# Supplementary Note: Residue-Level Determinants of Nanobody Recognition of a TfoX N-Terminal Domain-Containing Protein

The target was the TfoX N-terminal domain-containing protein from Bythopirellula, possibly one domain of it. The site posed a mixed chemical problem. Its strands offered a greasy surface built from Met13, Trp18 and Trp53, with Met43, Ile45 and Met50 close by in loops. Around this lay a strongly basic rim: Arg25, Arg28, Lys48, Arg51 and Lys84. A binder therefore had to bury hydrophobic side chains without wasting the opportunities for charge pairing.

All structures and binding effects described here were computed, not measured, and whether any of these designs really binds is unknown.

Target sequence: MFGGVCFMANGNMCVGAWKGSLVVRLARKKHDETQSETHVRPMDITGKVMRGWALVESAGIKSGSVLKSWVHRAAKFAELLPAK

The binder was a nanobody, a single antibody domain that recognizes its target mainly through three loops, CDR1 to CDR3. Residues are numbered sequentially along each chain.

Starting binder sequence: QVQLVESGGGLVQAGGSLRLSCGASGTSYGFIEMGWYRQASGKQRELVASINFLNIPYYADSVKGRFTISRDNAKNTVYLQMNSLKPEDTAVYYCKAEQQGDEEDIDYWGQGTQVTVSS

In silico complex, binder last:
Amino acid sequence: MFGGVCFMANGNMCVGAWKGSLVVRLARKKHDETQSETHVRPMDITGKVMRGWALVESAGIKSGSVLKSWVHRAAKFAELLPAK
Amino acid sequence: QVQLVESGGGLVQAGGSLRLSCGASGTSYGFIEMGWYRQASGKQRELVASINFLNIPYYADSVKGRFTISRDNAKNTVYLQMNSLKPEDTAVYYCKAEQQGDEEDIDYWGQGTQVTVSS
């Protein structure tokens, strides 16, 4: 199995799937606020916490409307990033 | 200090293959993305392939189906397997790695390795 599944915006990763969780990229400034939300865990696969990035556990995306909300938030942030 | 060192370049005949490697040192942390750019004489540097921390690759149209990017996170190393090489692939190939910094992401670049494809 090569790679995971993710959605890119202008060359920047927007959302992805990792071990049953949703990976989202959001604003660094909102990191602590996002981490306080239910079912949200830090993304630290690089060996340190990646500020702005979040893992949303499967329990936190059981609802299609909640999943769509996470994807919408990530897409809005991705529009602010420089194209690659 | 993070340093990127490329290897594997050289002279090869058209239709041949080369494997580029790029190792990162000076950090125990992984990278958000690693990739390869190339610059032919008199041309702009262009993205060839990249691979993110979820192991999802991206390829420029000109190399799709011929080049394969992969990474070894335990070694902080990225590879570019180049098959079916053409003279237009001749360029200096640069490794790039992106790591999260405190305020912004930090791009690191290697010194480059020459790839020359003769007809």
């Amino acid at each position: 199995m090569f790679g995971g599944v993710c959605f890119m915006a202008n060359g920047n990763m927007c959302v992805g799937a990792w071990k049953g969780s949703l990976v989202v990229r959001l604003a660094r400034k909102k990191h602590d606020e996002t981490q306080s939300e239910t079912h949200v865990r830090p993304m630290d696969i690089t060996g340190k916490v990646m500020r702005g990035w979040a893992l949303v556990e499967s329990a936190g995306i059981k609802s299609g409307s909640v999943l769509k909300s996470w994807v919408h938030r990530a897409a809005k942030f991705a529009e602010l990033l420089p194209a690659k | 200090q993070v340093q990127l060192v490329e290897s594997g370049g050289g002279l090869v005949q058209a239709g041949g293959s080369l494997r580029l490697s790029c190792g990162a040192s000076g950090t125990s942390y992984g990278f958000i993305e690693m990739g390869w750019y190339r610059q032919a004489s008199g041309k702009q540097r262009e993205l060839v392939a990249s691979i993110n921390f979820l192991n999802i690759p991206y390829y420029a149209d000109s190399v799709k189906g011929r080049f394969t990017i992969s990474r070894d996170n335990a070694k902080n190393t990225v590879y570019l397997q180049m098959n079916s090489l053409k003279p237009e692939d001749t360029a200096v190939y640069y490794c790039k790695a992106e790591q999260q910094g405190d305020e912004e992401d930090i791009d690191y670049w290697g010194q480059g390795t020459q790839v020359t494809v003769s007809s």

In the starting model, binder Phe53 and Leu54 in CDR2 covered the greasy surface, and Ile56 lay against target Gly4, Val5 and Cys6. In CDR1, Tyr29 touched Gly47 and Lys48, while Glu33 formed a salt bridge with Lys84. In CDR3, Glu98 also paired with Lys84, and Asp105 with Arg25 and Arg28. The backbones of Gly101 and Asp102 hydrogen-bonded to Arg28.

## 1. L54V

This substitution shortened a CDR2 side chain. By the model's reckoning, the L54V variant was a weaker binder than the running best, here the starting design. Leu54 had rested against target Met13, Gly16 and Trp18; Val54 kept Met13 and Trp18 but lost Gly16. Valine is smaller than leucine and probably filled this hydrophobic patch less completely. The starting design was retained.

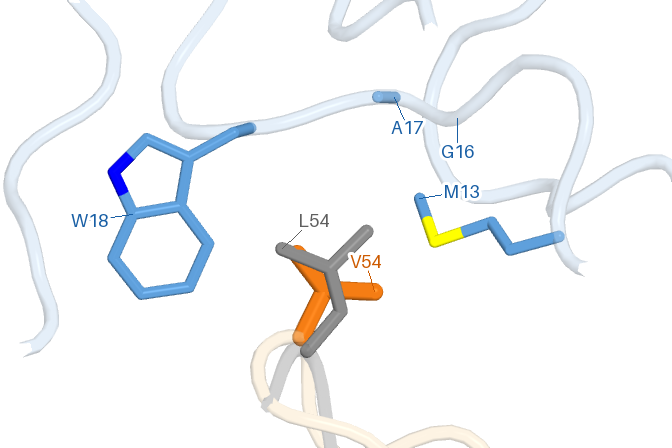
Close-up of L54V with target residues Met13, Gly16, Ala17 and Trp18; the old side chain is gray, the new one orange and the target's residues blue. The close-ups each come from a single predicted structure, whose polar contacts are dashed; the text counts only contacts that most of the models share.

## 2. G101R

Here a long, positively charged side chain replaced a CDR3 glycine. The likely effect of G101R was that binding became neither stronger nor weaker. The backbone hydrogen bond from residue 101 to target Arg28 survived. Nearby, binder Asp102 gained a salt bridge with Lys48, but Gln100 lost its backbone hydrogen bond to that same lysine. Arginine's positive charge may have been of little use beside so basic a rim. The running best was unchanged.

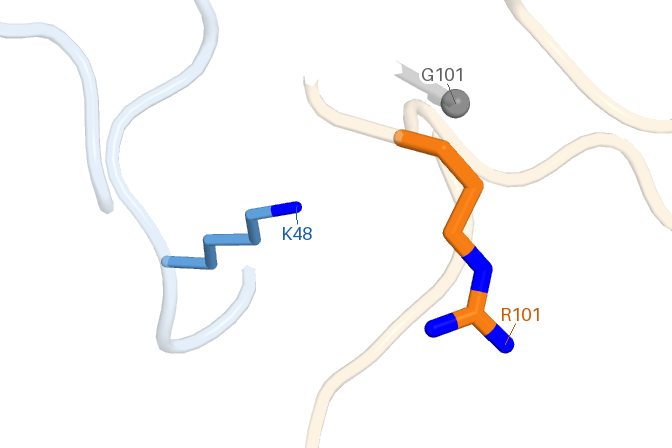
Close-up of G101R with target residue Lys48.

## 3. F53Y and E104T

One substitution added a hydroxyl group to the CDR2 phenylalanine; the other removed a negative charge from CDR3. Our model suggested that F53Y and E104T together severely hindered recognition of the target. Phe53 had been surrounded by Met13, Met43, Ile45, Met50 and Trp53, whereas Glu104 had only grazed Arg28. The variant's pose was too uncertain to describe new contacts. Placing a polar hydroxyl in greasy surroundings may have contributed, but the pair was not separated. The starting design remained the running best.

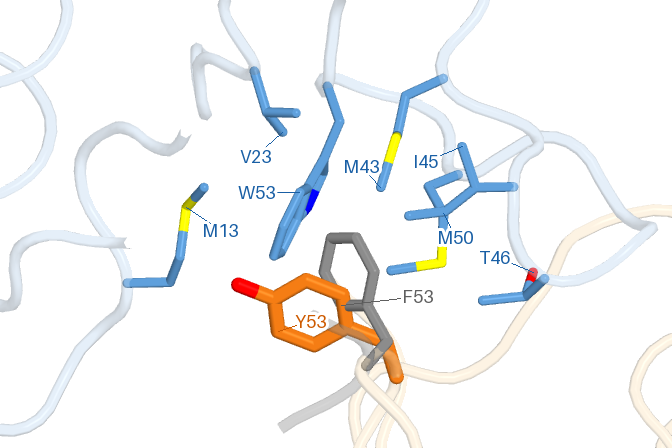
Close-up of F53Y with target residues Met13, Val23, Met43, Ile45, Thr46, Met50 and Trp53.

## 4. G101T

The same CDR3 glycine was now replaced by a small, uncharged side chain. Summed up in a word, the predicted effect of G101T was "better". The backbone hydrogen bond to target Arg28 was again kept. Binder Asp102 gained a salt bridge with Lys48 and contact with Arg51, while Gln100 lost its backbone hydrogen bond to Lys48. Much of this also occurred with arginine at 101, so the contacts only partly explain the gain; threonine's lack of positive charge may have suited the basic surroundings better. G101T was carried forward.

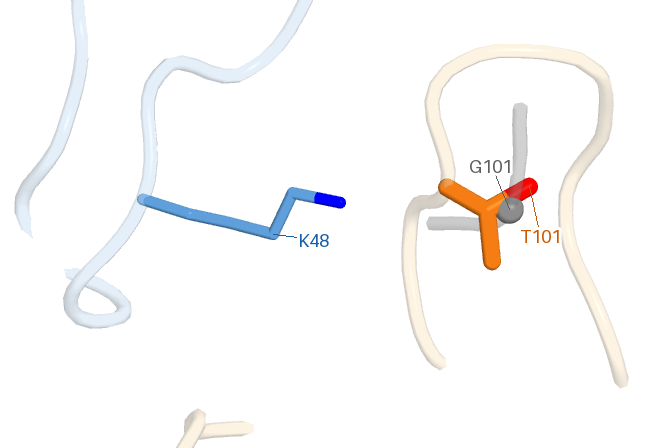
Close-up of G101T with target residue Lys48.

## 5. I32K

This substitution exchanged a greasy CDR1 side chain for a charged one. By the model's reckoning, the I32K variant was as good a binder as the running best. Ile32 had made only light contact with target Thr46, Met50 and Trp53. Lys32 lay against Met50 and Trp53, but its charge sat near those of Arg25 and Lys84. The hydrocarbon part of lysine may have offset that repulsion. Gln100 also lost its side-chain hydrogen bond to the backbone of Arg51. The substitution was not adopted.

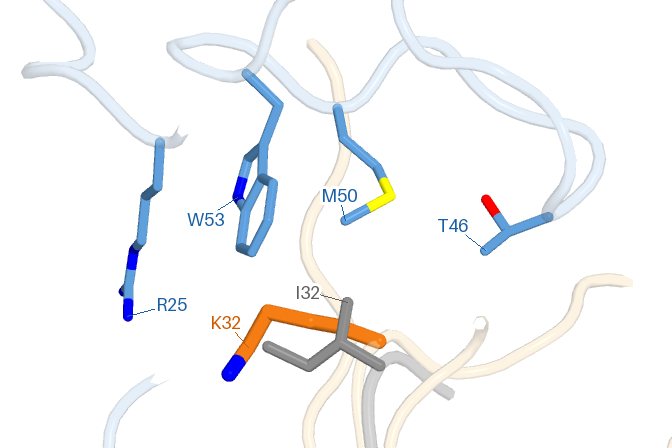
Close-up of I32K with target residues Arg25, Thr46, Met50 and Trp53.

## 6. Y29T, G30F and L54Q

Two CDR1 positions and one CDR2 position changed together. The likely effect of Y29T, G30F and L54Q was that binding became much weaker. Before the change, Tyr29 touched target Gly47 and Lys48, Gly30 shared a backbone-to-backbone hydrogen bond with Thr46, and Leu54 covered Met13, Gly16 and Trp18. No reliable placement was available afterwards. Glutamine's polarity was probably a poor match for leucine's hydrophobic surroundings, although the loss cannot be divided among the three. The G101T design stayed in place.

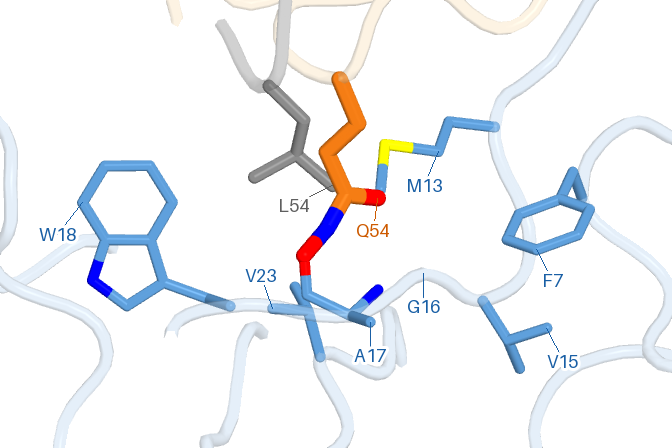
Close-up of L54Q with target residues Phe7, Met13, Val15, Gly16, Ala17, Trp18 and Val23.

## 7. D102F

An acidic CDR3 residue became a large aromatic one. Our model suggested that D102F hindered recognition of the target. Asp102 had paired with target Lys48 and touched Arg51. Phe102 gave up the salt bridge but reached His31, kept Arg51 and added a backbone-to-backbone hydrogen bond with Val49. The backbone hydrogen bond to Arg28 persisted. Losing the charge pairing may have cost more than the new contacts returned. Asp102 was retained.

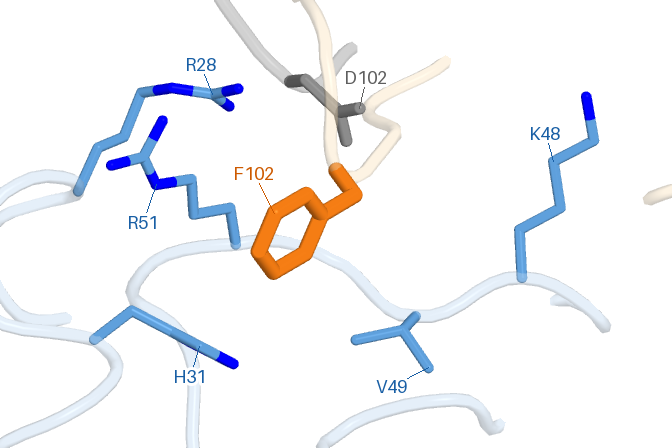
Close-up of D102F with target residues Arg28, His31, Lys48, Val49 and Arg51.

## 8. F31V and D102Y

A CDR1 aromatic was trimmed while tyrosine replaced the CDR3 aspartate. Summed up in a word, the predicted effect of F31V and D102Y was "worse". Residue 31 made only marginal contact with target Thr46 before and after. Tyr102 kept the backbone hydrogen bond to Arg28 and contact with Arg51, but not the salt bridge with Lys48. That lost charge pairing is a plausible contributor, though the two substitutions were not tested apart. Neither was carried forward.

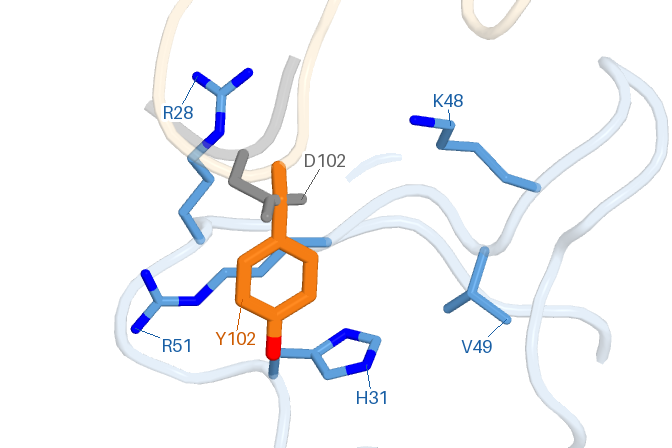
Close-up of D102Y with target residues Arg28, His31, Lys48, Val49 and Arg51.

## 9. G30I

This substitution gave a bare CDR1 position a greasy side chain. By the model's reckoning, the G30I variant was as good a binder as the running best. Ile30 preserved the backbone-to-backbone hydrogen bond with target Thr46 and also contacted that residue. Elsewhere, Gln100 regained its backbone hydrogen bond to Lys48, while Asp102 lost its salt bridge with it. These gains and losses may have roughly cancelled. Gly30 remained in the running best.

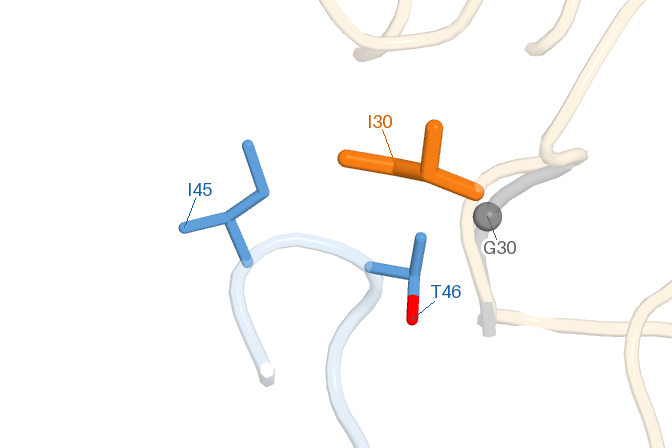
Close-up of G30I with target residues Ile45 and Thr46.

## 10. Y29L, I56V and E98D

One residue in each CDR changed, each to a smaller side chain. The likely effect of Y29L, I56V and E98D was that binding became much weaker. Tyr29 had touched target Gly47 and Lys48, Ile56 had contacted Gly4, Val5 and Cys6, and Glu98 had paired with Lys84. The new arrangement could not be modelled with confidence. Reduced reach is one possible reason, but no single substitution can be blamed. The running best was unchanged.

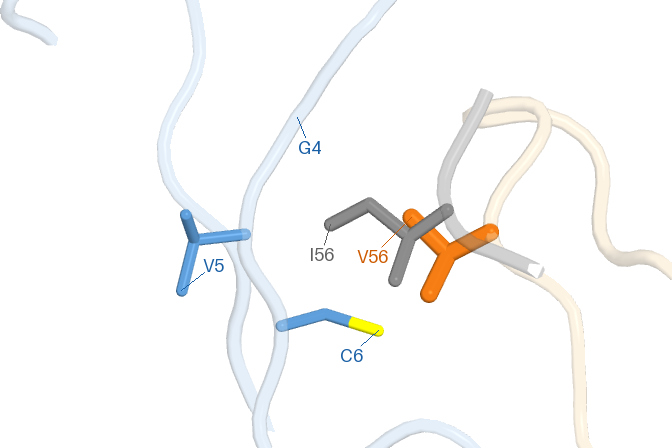
Close-up of I56V with target residues Gly4, Val5 and Cys6.

## 11. I56S and D102F

Phenylalanine returned at 102, now alongside a small polar residue at 56. Our model suggested that I56S and D102F together enhanced recognition of the target. Ser56 touched only Cys6, fewer target residues than Ile56 had. Phe102 again met His31 and Arg51 and bonded through its backbone to Arg28 and Val49, without the former salt bridge to Lys48. Since D102F alone had been predicted to weaken binding, the gain depended on Ser56 being present. The contacts do not show why. Both substitutions were carried forward.

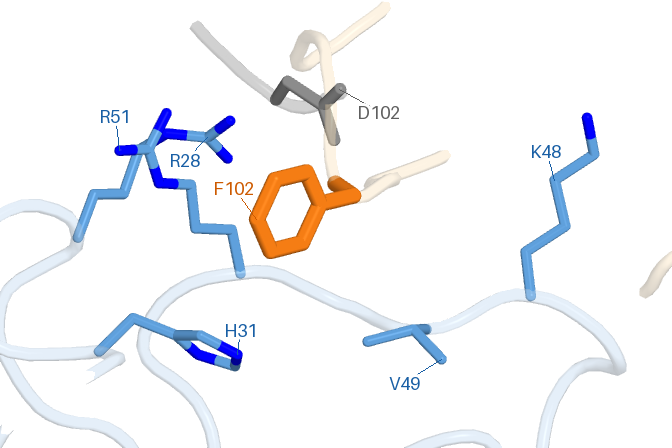
Close-up of D102F with target residues Arg28, His31, Lys48, Val49 and Arg51.

## 12. G30I and Q100S

Isoleucine was tried again at 30, together with a shorter polar residue at 100. Summed up in a word, the predicted effect of G30I and Q100S was "neutral". Ile30 added contact with target Thr46. Ser100 kept Met50 but lost Gln100's contact and hydrogen bond with Trp53. Phe53 gained Met13, Met43 and Trp53, whereas Ile32 lost Trp53. The improved greasy contacts of Phe53 may have compensated for losses elsewhere. The running best was unchanged.

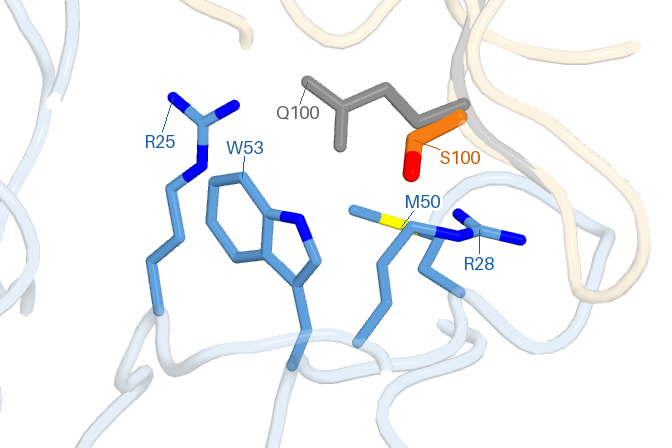
Close-up of Q100S with target residues Arg25, Arg28, Met50 and Trp53.

## 13. S56R

A small CDR2 side chain became long and positively charged. By the model's reckoning, the S56R variant was a weaker binder than the running best. Ser56 had touched only target Cys6. Arg56 contacted Cys6 and Met8, and its side chain hydrogen-bonded to the backbone of Cys6. Phe53 gained Met13 and Met43 but lost Thr46. The local contacts thus grew, and they do not explain the predicted loss. Ser56 was retained.

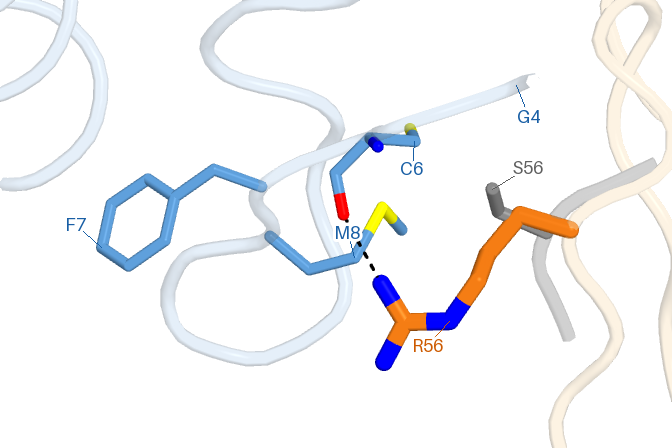
Close-up of S56R with target residues Gly4, Cys6, Phe7 and Met8.

## 14. F53K

The central CDR2 aromatic was replaced by a flexible, positively charged side chain. The likely effect of F53K was that binding became much weaker. In the running best, Phe53 lay against target Trp18, Ile45 and Thr46; the variant had no dependable pose to compare. Lysine lacks an aromatic ring and carries a charge that would probably be costly to bury in greasy surroundings. Because this substitution was made alone, the predicted loss belongs to it. Phe53 was kept.

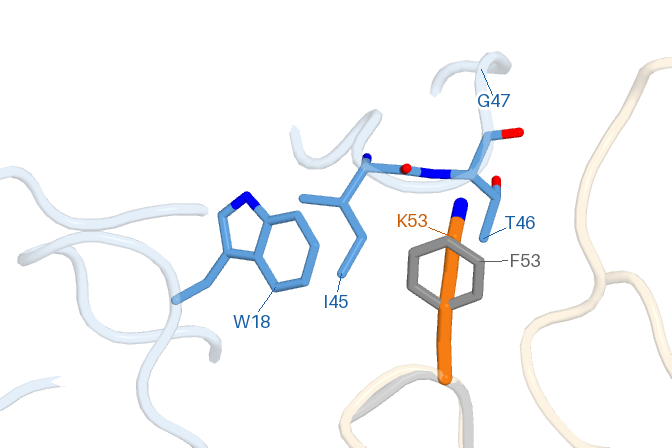
Close-up of F53K, with the variant laid onto the earlier design's pose, and target residues Trp18, Ile45, Thr46 and Gly47.

## 15. G30I, I32K and Q100S

Lysine at 32 now joined the earlier pair at 30 and 100. Our model suggested that G30I, I32K and Q100S together enhanced recognition of the target. Ile30 contacted target Thr46, and Ser100 kept Met50. Lys32 retained Met50 and Trp53 despite lying near the like charge of Arg25. Phe53 gained Met13, Met43 and Trp53. The same pair without I32K had been neutral, so lysine appeared to help in this setting, perhaps because its hydrocarbon chain preserved the greasy contacts. All three substitutions were carried forward.

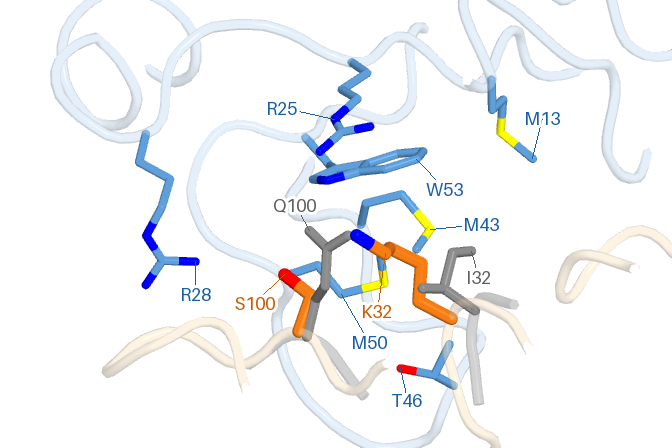
Close-up of I32K and Q100S with target residues Met13, Arg25, Arg28, Met43, Thr46, Met50 and Trp53.

## 16. N52Y

A modest CDR2 side chain became a large aromatic one with a hydroxyl. Summed up in a word, the predicted effect of N52Y was "neutral". Asn52 had touched only target Met13. Tyr52 reached Met8, Asn12 and Met13, and its side chain hydrogen-bonded to Arg25 and to the backbone of Met13. Meanwhile, Glu98 lost its salt bridge with Lys84, which may have offset the added contacts. Asn52 stayed in the running best.

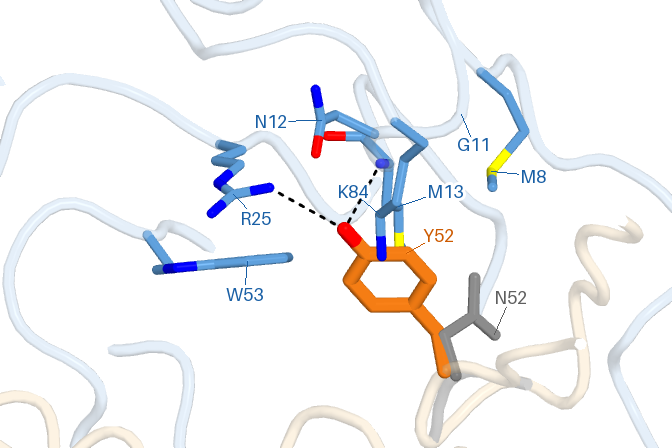
Close-up of N52Y with target residues Met8, Gly11, Asn12, Met13, Arg25, Trp53 and Lys84.

## 17. F53N and S100M

A small polar residue replaced Phe53, while a longer greasy one replaced Ser100. By the model's reckoning, the F53N and S100M variant was a far weaker binder than the running best. Phe53 had contacted target Met13, Met43, Ile45, Thr46 and Trp53; Ser100 had touched Met50. No trustworthy new contacts could be assigned. Asparagine would probably replace little of phenylalanine's hydrophobic surface, but the contribution of S100M remains unknown. Neither substitution was adopted.

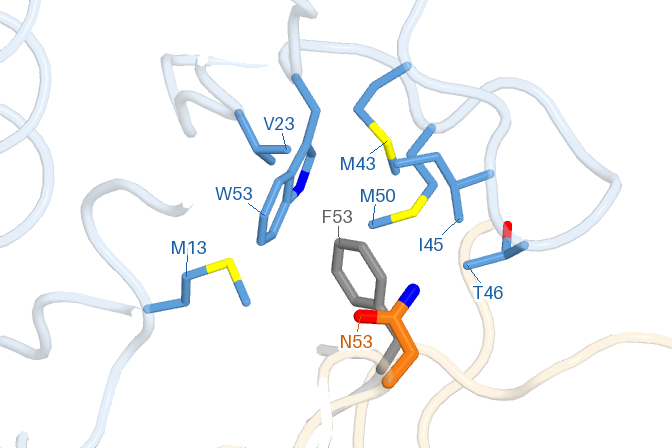
Close-up of F53N, with the variant laid onto the earlier design's pose, and target residues Met13, Val23, Met43, Ile45, Thr46, Met50 and Trp53.

## 18. L54N and S100D

Here a polar residue replaced Leu54 and an acidic one replaced Ser100. The likely effect of L54N and S100D was that binding became much weaker. Leu54 had covered target Met13, Gly16 and Trp18, and Ser100 had touched Met50. The model could not settle the altered interface. Asparagine's polarity probably suited the greasy patch poorly, but the two effects cannot be separated. The running best was retained.

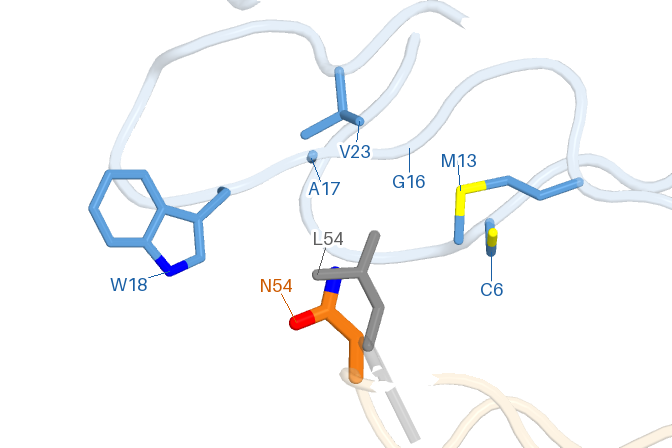
Close-up of L54N, with the variant laid onto the earlier design's pose, and target residues Cys6, Met13, Gly16, Ala17, Trp18 and Val23.

## 19. Y29W, N52D and S56D

A larger aromatic entered CDR1 while two acidic residues entered CDR2. Our model suggested that Y29W, N52D and S56D together severely hindered recognition of the target. Tyr29 had touched target Gly47 and Lys48, Asn52 had met Met13, and Ser56 had met Cys6. The resulting pose was unreliable. Negative charges near Met13 and Cys6 may have been unfavorable, but blame cannot be assigned to any one substitution. None was carried forward.

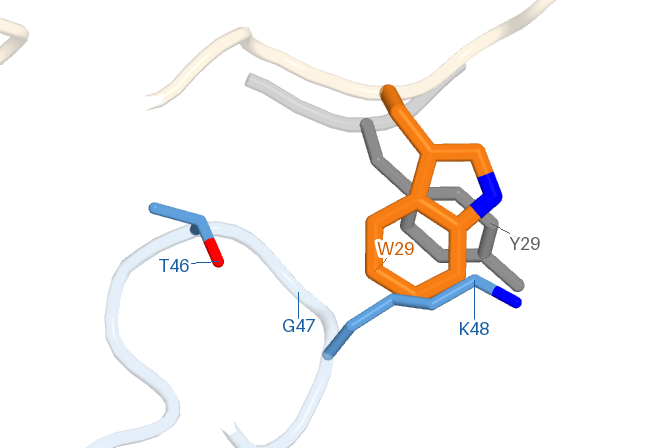
Close-up of Y29W, with the variant laid onto the earlier design's pose, and target residues Thr46, Gly47 and Lys48.

## The overall best design

The best design was the one reached with G30I, I32K and Q100S, which also carried I56S, G101T and D102F. It was predicted to bind far more strongly than the starting design, through a confidently modelled interface.

Final binder sequence: QVQLVESGGGLVQAGGSLRLSCGASGTSYIFKEMGWYRQASGKQRELVASINFLNSPYYADSVKGRFTISRDNAKNTVYLQMNSLKPEDTAVYYCKAEQSTFEEDIDYWGQGTQVTVSS

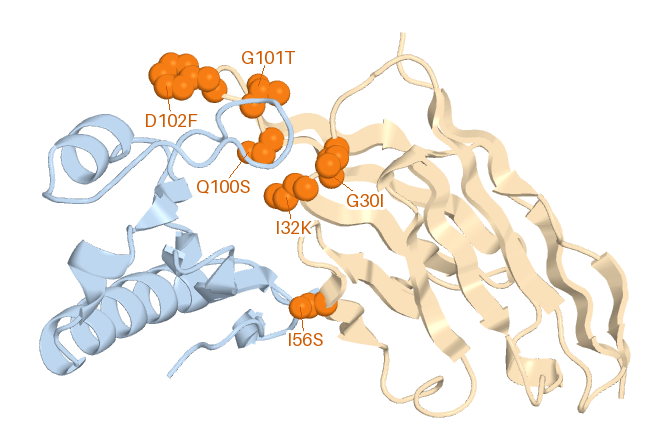
The whole final complex, with the target in pale blue, the binder in pale orange and the side chains that differ from the start shown as orange spheres.

## What this target wants from a binder

The predictions favor a greasy CDR2 center. Position 53 calls for phenylalanine: lysine alone brought a large predicted loss, and tyrosine and asparagine did so in combinations. Position 54 favors leucine. Valine alone was worse, and the groups containing glutamine or asparagine fared far worse.

Around that center, small residues can be preferable. Threonine was favored over glycine at 101, where arginine brought no gain. Serine at 56 was favored alongside Phe102, while arginine there was unfavorable. Position 102 depends on its partner: aspartate was preferred with Ile56, but phenylalanine succeeded with Ser56. Serine at 100 belonged to the best combination, though its separate effect is unknown.

In CDR1, isoleucine at 30 was neutral alone. Lysine at 32 was also neutral alone but helpful beside Ile30 and Ser100, so a positive charge near the basic rim is not always harmful. Acidic Glu33, Glu98 and Asp105 complement that rim in the final model, but none was tested alone. The clearest advice is to protect Phe53 and Leu54, avoid placing polar or charged groups there, and judge changes at 32, 56 and 102 together with their neighbors.